A binder for this site on a bacterial HNH endonuclease faced a familiar chemical problem: the surface mixed oily side chains with charged ones, and covering the first kind had to be reconciled with leaving the second kind water or a polar partner. Every structure and binding outcome described here came from a model, and none was measured.

The target sequence was: MDFKISRSSRQCSVCSRRFDDGEKFHVGLMSRPREDGVFDRVDICRSCWDRQGPGNVAAHWVSQFSREKKHAIFDPDFLWSVFHKCRPGAEAEAAASVQELSAADRARFAYVAALGLVRMKQLKSKNTRRTARGEFMMLETSGRREKDRQRFEILSVAMTDDEMQAIQDRLAELA

The starting design, a 63-residue helical minibinder, was: SNEEGLKKFIALSVTVMMVLLEDKEKELFEKLKKIKKKLEEGKEPISEIMEEFVDVKNEFKNR

Computed backbone of the complex, before any changes:
Amino acid sequence: MDFKISRSSRQCSVCSRRFDDGEKFHVGLMSRPREDGVFDRVDICRSCWDRQGPGNVAAHWVSQFSREKKHAIFDPDFLWSVFHKCRPGAEAEAAASVQELSAADRARFAYVAALGLVRMKQLKSKNTRRTARGEFMMLETSGRREKDRQRFEILSVAMTDDEMQAIQDRLAELA
Amino acid sequence: SNEEGLKKFIALSVTVMMVLLEDKEKELFEKLKKIKKKLEEGKEPISEIMEEFVDVKNEFKNR
Repeated sequence: MDFKISRSSRQCSVCSRRFDDGEKFHVGLMSRPREDGVFDRVDICRSCWDRQGPGNVAAHWVSQFSREKKHAIFDPDFLWSVFHKCRPGAEAEAAASVQELSAADRARFAYVAALGLVRMKQLKSKNTRRTARGEFMMLETSGRREKDRQRFEILSVAMTDDEMQAIQDRLAELA
Repeated sequence: SNEEGLKKFIALSVTVMMVLLEDKEKELFEKLKKIKKKLEEGKEPISEIMEEFVDVKNEFKNR
């Protein structure tokens, strides 16, 4: 059973006012009556929350709006850290946090980090290699001399657009 | 149940931040471990656990 939460917005779900940078606001998760594991996220400014209260939400908390979400998508050091810890290797074996992730989740995070690094031109996707165990993406660092380039091979992971976006949103909000 | 699914979703988000911080911010990493343990034990409301997680995120962003 897949678990889904809708995307955050830049505005109050009640009054439609756009949040200011640094503004604290309330987040609520509303259950859908006929869809187990699916929640609608509502973002509610303080004044609207004070008038209405939490209502019947499954969970709620205070968050802080940030106009610039450049930590995960636009911070290559963050993407490299996720990539190296989630792909197979010595760094993954040494990281206690990796042992708490399923192999499937590790593969998902490594793949999304790699795509981000390719978008930032820190990795180049060379070819794919198909095997009985799946499709592998062949990656190479950007170096002027071939001897300075590192090469990686990671499993390509089939994801829906919603799954991809959810992982990218987590990465963007955490850094 | 919806509560169990929500706990797993939040635990995944906490674990992603643990991956980021393990080699960089040992104190914040340990706070995240405690938060994840609270989620797994199920003794505290999810809303309170989320407040703790947001506090860790903000502390990291502010340094």

Each variant was made from the best design so far, the baseline, and compared with it. At the outset that was the starting design, which the model could not place reliably on the target.

F9T/S13Y: predicted binding deteriorated versus the baseline. In the binder's first helix, Phe9 gave up its ring for a small polar side chain, while Ser13 gained a bulky phenol. Neither design had a trustworthy placement, so no contact explained the decline.

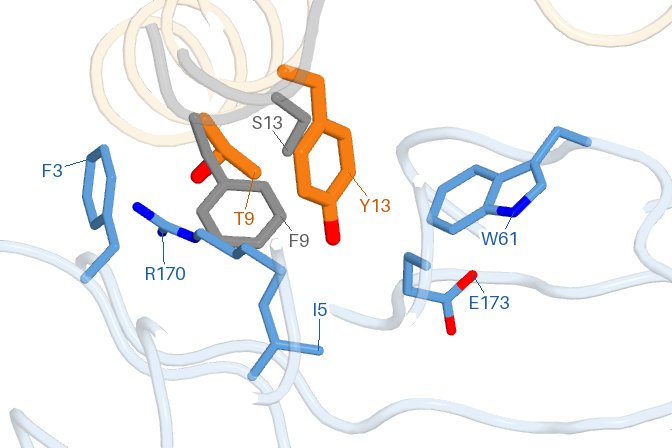
F9T/S13Y near target Phe3, Trp61 and Arg170, with old side chains in gray, new ones in orange and target residues in blue. Here and below, any dashes link polar atoms that lie close in one sampled model; some don't hold up in repeat predictions, and the text doesn't count them.

N2W/L12A pushed predicted binding downward. It put a large indole near the start of the first helix and trimmed binder Leu12 to a methyl group. The pose stayed uncertain, and the two swaps could not be judged separately.

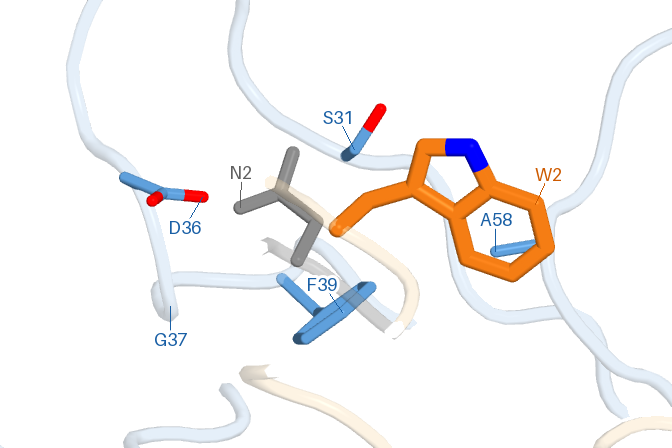
N2W beside target Ser31, Gly37 and Phe39.

With V16T, binding would probably have been untouched. Threonine kept the branched shape of binder Val16 but replaced a methyl with a hydroxyl. Without a settled pose, this said little about whether the target tolerated polarity there.

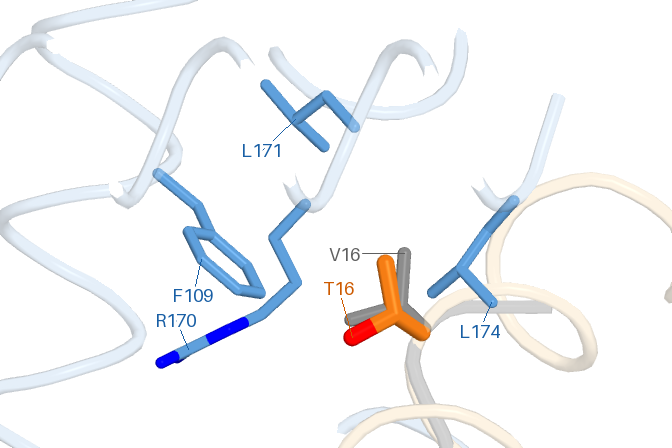
V16T with target Phe109, Arg170, Leu171 and Leu174.

S47N/F60L: modelled binding fell below the baseline. Both swaps lay in the binder's third helix, one enlarging a polar side chain and the other exchanging an aromatic for an aliphatic one. There were no dependable contacts to interpret.

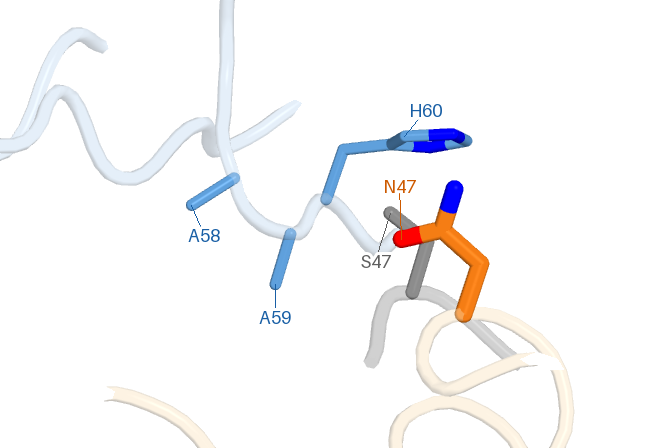
S47N near target Ala58, Ala59 and His60.

E51L/F60N moved predicted binding essentially nowhere. The third helix gained a hydrophobic side chain at one position and lost one at another, and the binder still had no clear seat.

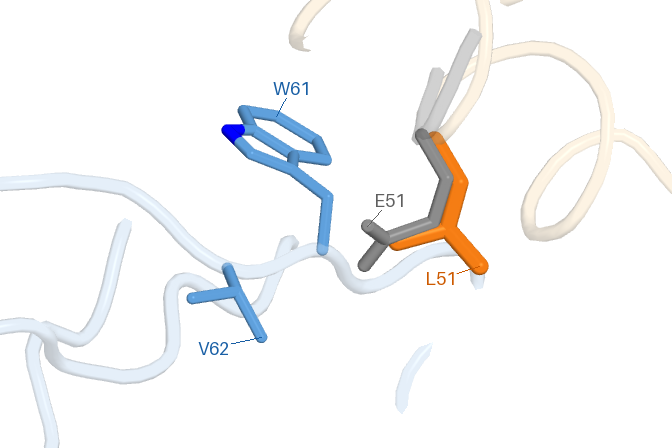
E51L near target Trp61 and Val62.

With S47Y/E51L, binding would probably have been compromised. Two polar binder residues became larger and greasier, but the extra hydrophobic surface did not define a pose.

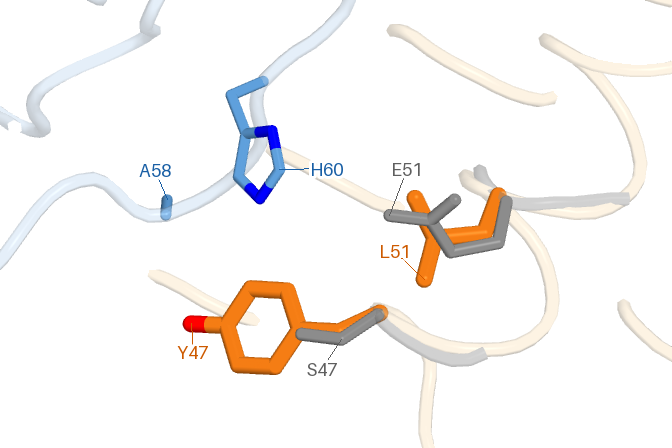
S47Y/E51L near target Ala58 and His60, with the old binder laid onto the new pose.

M50F/E51D: predicted binding slipped against the baseline. A flexible methionine in the third helix became a rigid ring, and its acidic neighbor was shortened. Aspartate suits helices less well than glutamate, but with the placement unresolved the cause was unknown.

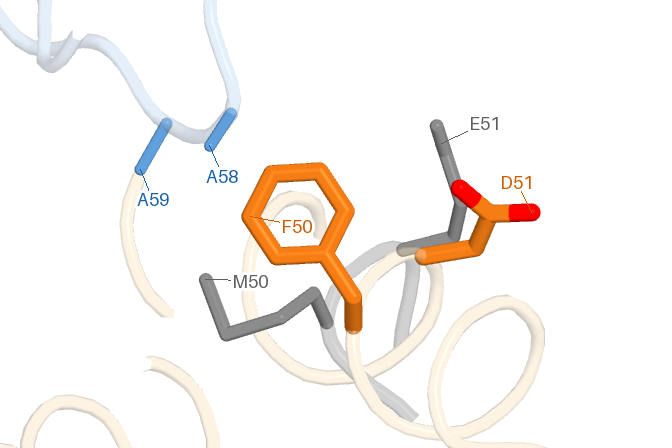
M50F/E51D near target Ala58 and Ala59, with the old binder laid onto the new pose.

L6T/F9M drove modelled binding down. Both swaps reduced hydrophobic bulk on one face of the first helix. Again no credible pose emerged, and the starting design remained the baseline.

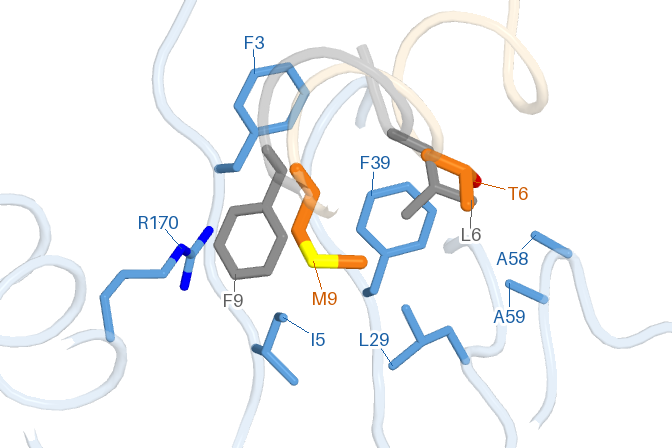
L6T/F9M among target Phe3, Ile5, Leu29 and Phe39.

With K61M, binding would probably have been greatly improved. The model now placed the binder with confidence, and Met61, near the end of the third helix, rested against target Leu174. Methionine has much of lysine's reach without its charge, so it plausibly made a better neighbor for an exposed leucine. That one contact need not have explained the whole gain. K61M was carried forward as the new baseline.

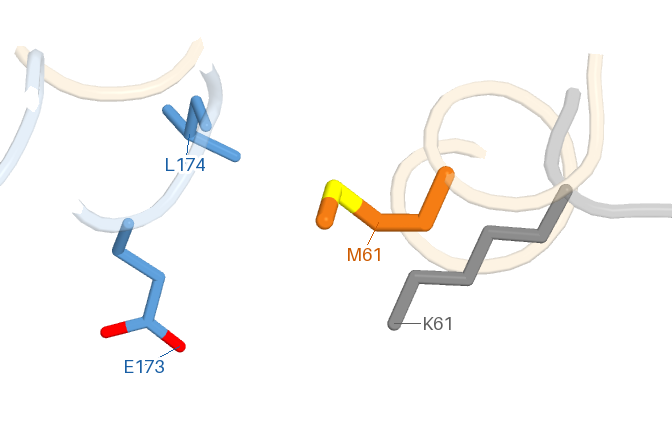
K61M beside target Glu173 and Leu174, with the old binder laid onto the new pose.

G5A: predicted binding deteriorated sharply. Binder Gly5, in the first helix, had only grazed target Phe3, Gly37 and Phe39, yet with alanine there the reliable pose vanished. Such faint contacts did not explain so large a loss.

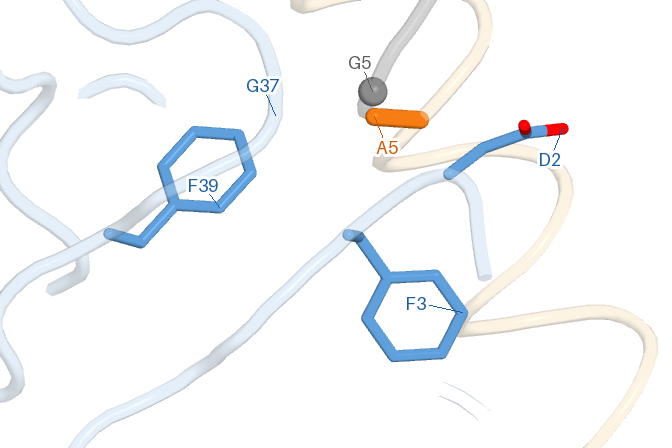
G5A with target Asp2, Phe3, Gly37 and Phe39.

V19L/M50L left predicted binding about where it was. Binder Val19 had touched target Cys86 and Phe109 and made a backbone hydrogen bond to Lys85. Leucine kept all this and also leaned on Lys85 and Leu101, while Leu50 met target Ala59 just as methionine had. Elsewhere, binder Leu6 moved from target Phe39 and Ala58 to Ala59, and binder Leu21 lost its backbone hydrogen bond to Lys85. Gains and losses may have cancelled, and the swaps were not kept.

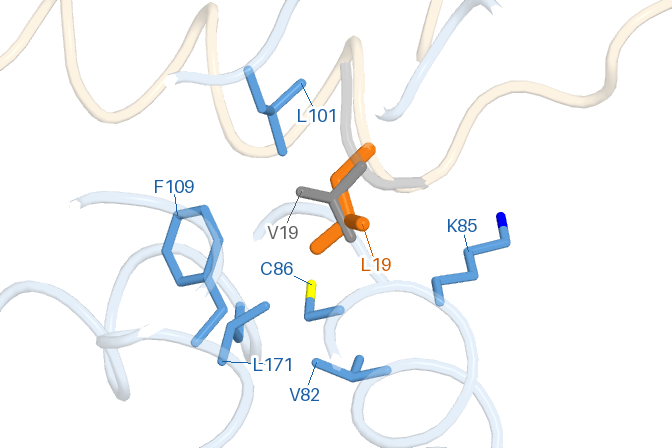
V19L among target Val82, Lys85, Cys86, Leu101 and Phe109.

With L12F, binding would probably have been severely compromised. Binder Leu12 had nestled among target Phe3, Ala166, Ile167 and Arg170, and with phenylalanine the model could no longer seat the binder. The wider, rigid ring was probably too much for this space.

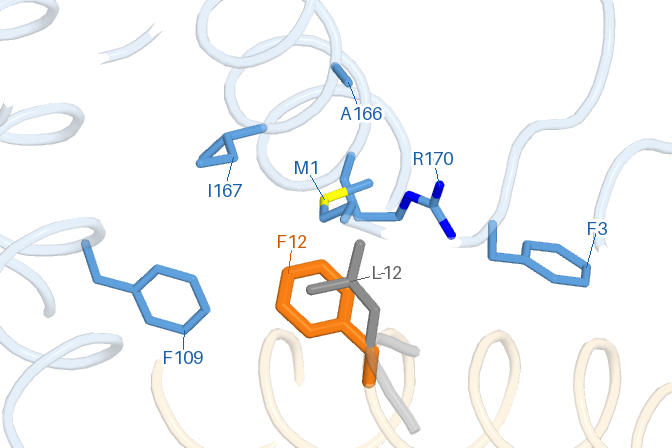
L12F among target Phe3, Ala166, Ile167 and Arg170.

S13T: modelled binding held steady. Like the serine, binder Thr13 only brushed target Arg170 and Leu174. Farther off, binder Lys36 gained a salt bridge to target Asp105, binder Glu30 came near the like-charged target Glu100, and binder Lys57 and Met61 drew away from Leu174. The baseline stood, and the result hinted that Met61's direct contact was not its only contribution.

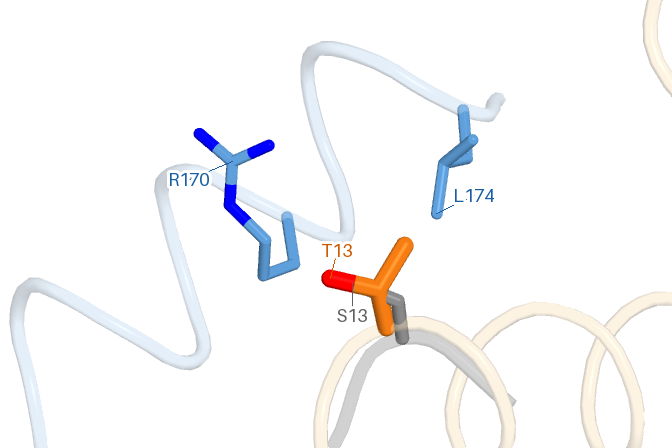
S13T beside target Arg170 and Leu174.

V16F pushed predicted binding steeply downward. Binder Val16 had sat among target Phe109, Arg170, Leu171 and Leu174. The phenylalanine kept Phe109 but otherwise met Phe74 and Ile167, and the whole pose shifted. Binder Leu12 lost target Ala166 and Arg170, and binder Thr15 lost Asp105. Fresh contacts from binder Asn2 and Val19 did not compensate, which suggested that the ring had levered the helix out of a better fit.

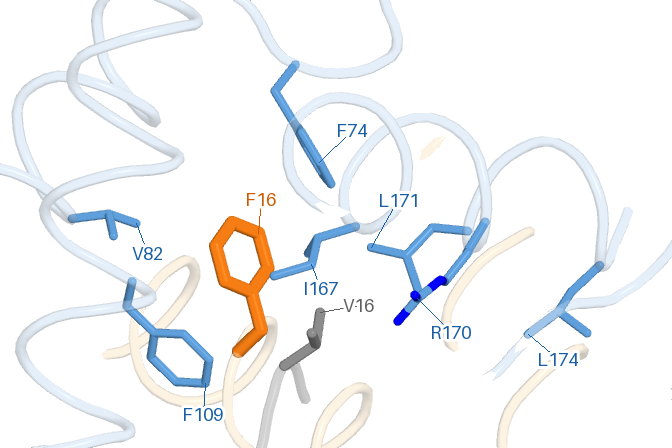
V16F with target Phe74, Phe109, Ile167 and Leu174.

With F60V, binding would probably have been much weaker. Binder Phe60, next to Met61, had lain against target Leu174, and the valine variant had no dependable pose. Valine may have been too short to cover the leucine, and it also favors helices less. The earlier swaps here were paired and lacked a reliable pose, so they offered no fair comparison.

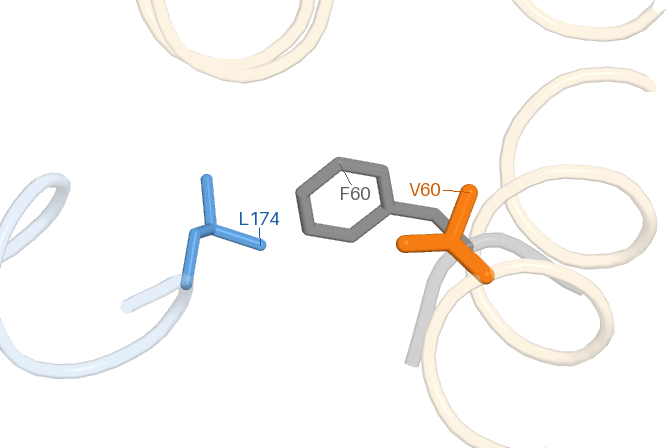
F60V beside target Leu174, with the variant laid onto the earlier design's pose.

V16I: predicted binding stayed level with the baseline. Isoleucine touched the same target residues as valine, namely Phe109, Arg170, Leu171 and Leu174, while binder Leu6 added target Ala59 and binder Val19 added Lys85. The pocket apparently had room for one more carbon, though not for a ring. Valine was retained.

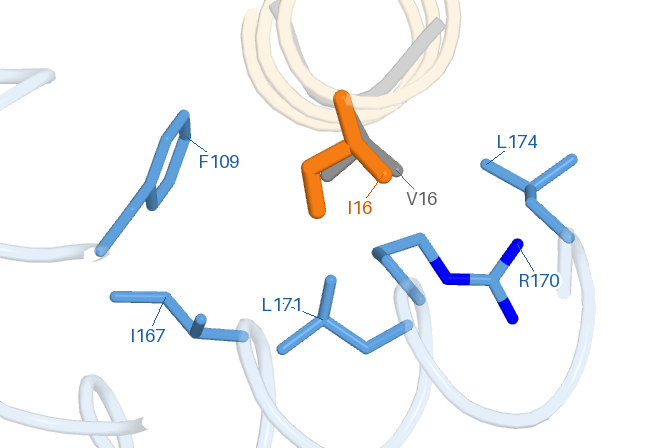
V16I among target Phe109, Arg170, Leu171 and Leu174.

M18F/K57Q moved predicted binding upward. Binder Met18, late in the first helix, had touched target Leu101 and made a backbone hydrogen bond to Ser97. Phenylalanine kept both and spread across Ser97 and Glu100. In the third helix, Gln57 gave up lysine's salt bridge to target Glu173, stayed against Leu174 and hydrogen-bonded to Arg170, a more natural partner for a neutral amide than for another cation. Binder Ser13 also gained a hydrogen bond to Arg170, binder Leu12 reached target Met1, and binder Asp23 left target Ala95. Either swap could have driven the gain, and both joined the baseline.

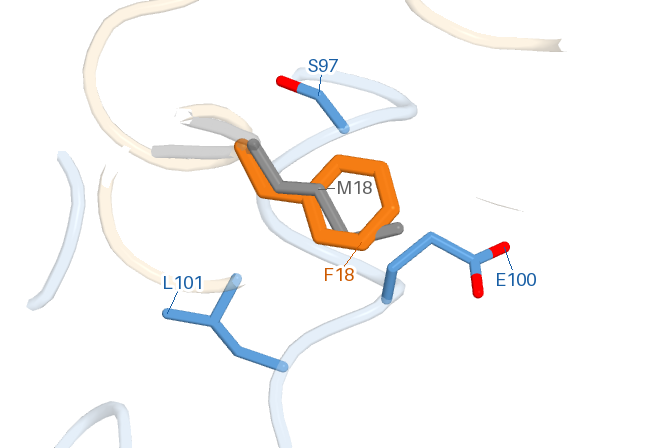
M18F against target Ser97, Glu100 and Leu101.

With L12A, binding would probably have been compromised. Binder Leu12 now bridged target Met1, Phe109, Ala166, Ile167 and Arg170, whereas alanine reached only Met1 and Phe3. A new contact between binder Leu20 and target Leu171 did not make up the difference. Together with L12F, this suggested a pocket that needed filling but was easily overfilled.

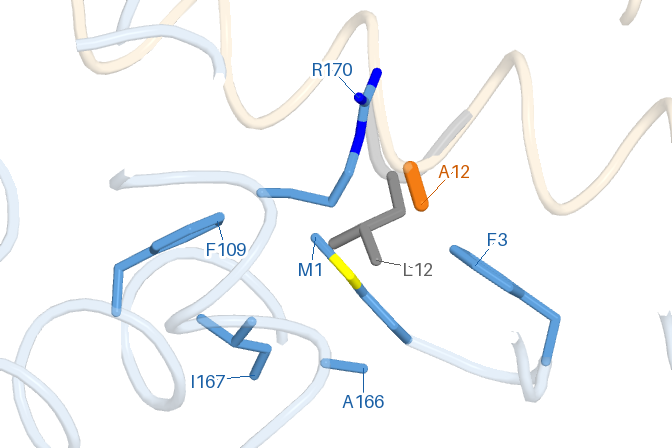
L12A with target Met1, Phe3, Phe109 and Ile167.

G5E: modelled binding held steady versus the baseline. Where glycine had skimmed target Phe3 and Phe39, glutamate lay against both and against Gly37. Binder Lys8 lost its salt bridge to target Asp2 and gained contact with Met1. The swap was not kept, but tolerance of so large a side chain argued against simple crowding as the problem with G5A, although the baseline had changed in between.

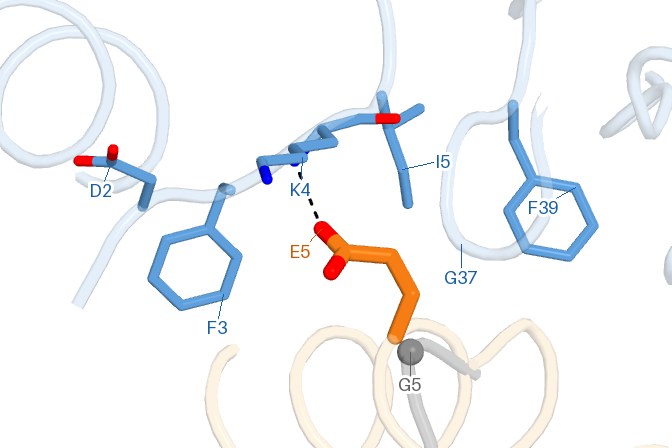
G5E near target Asp2, Phe3, Gly37 and Phe39.

The best design overall carried M18F/K57Q/K61M. It had a confidently modelled interface and was predicted to bind far better than the start.

Its sequence was: SNEEGLKKFIALSVTVMFVLLEDKEKELFEKLKKIKKKLEEGKEPISEIMEEFVDVQNEFMNR

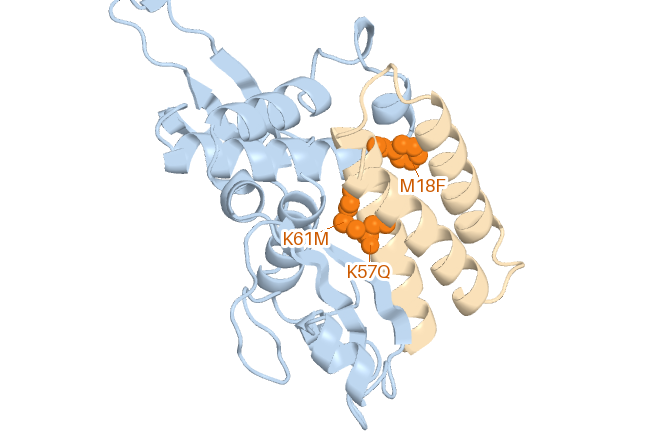
The final complex, with the target in pale blue, the binder in pale orange and the side chains that differ from the start as orange spheres.

Taken together, the predictions favored a first helix that laid well-fitted hydrophobic side chains along the target. At its center were leucine at binder position 12, against target Ile167 and Arg170, and valine or isoleucine at 16, against Phe109 and Leu171. Binder Leu6 and Phe9 covered the patch around target Phe39, Phe3 and Trp61, while Val19 and Leu20 reached Val82 and Phe78, though these positions were not tested singly.

From the third helix, the predictions favored phenylalanine at 60 and methionine at 61 over target Leu174. They also favored phenylalanine at 18, beside target Leu101, together with glutamine at 57, which joined binder Ser13 in hydrogen-bonding to Arg170. They weighed against phenylalanine at 12 or 16, alanine at 12, valine at 60, lysine at 61 and, for reasons that stayed unclear, alanine at 5.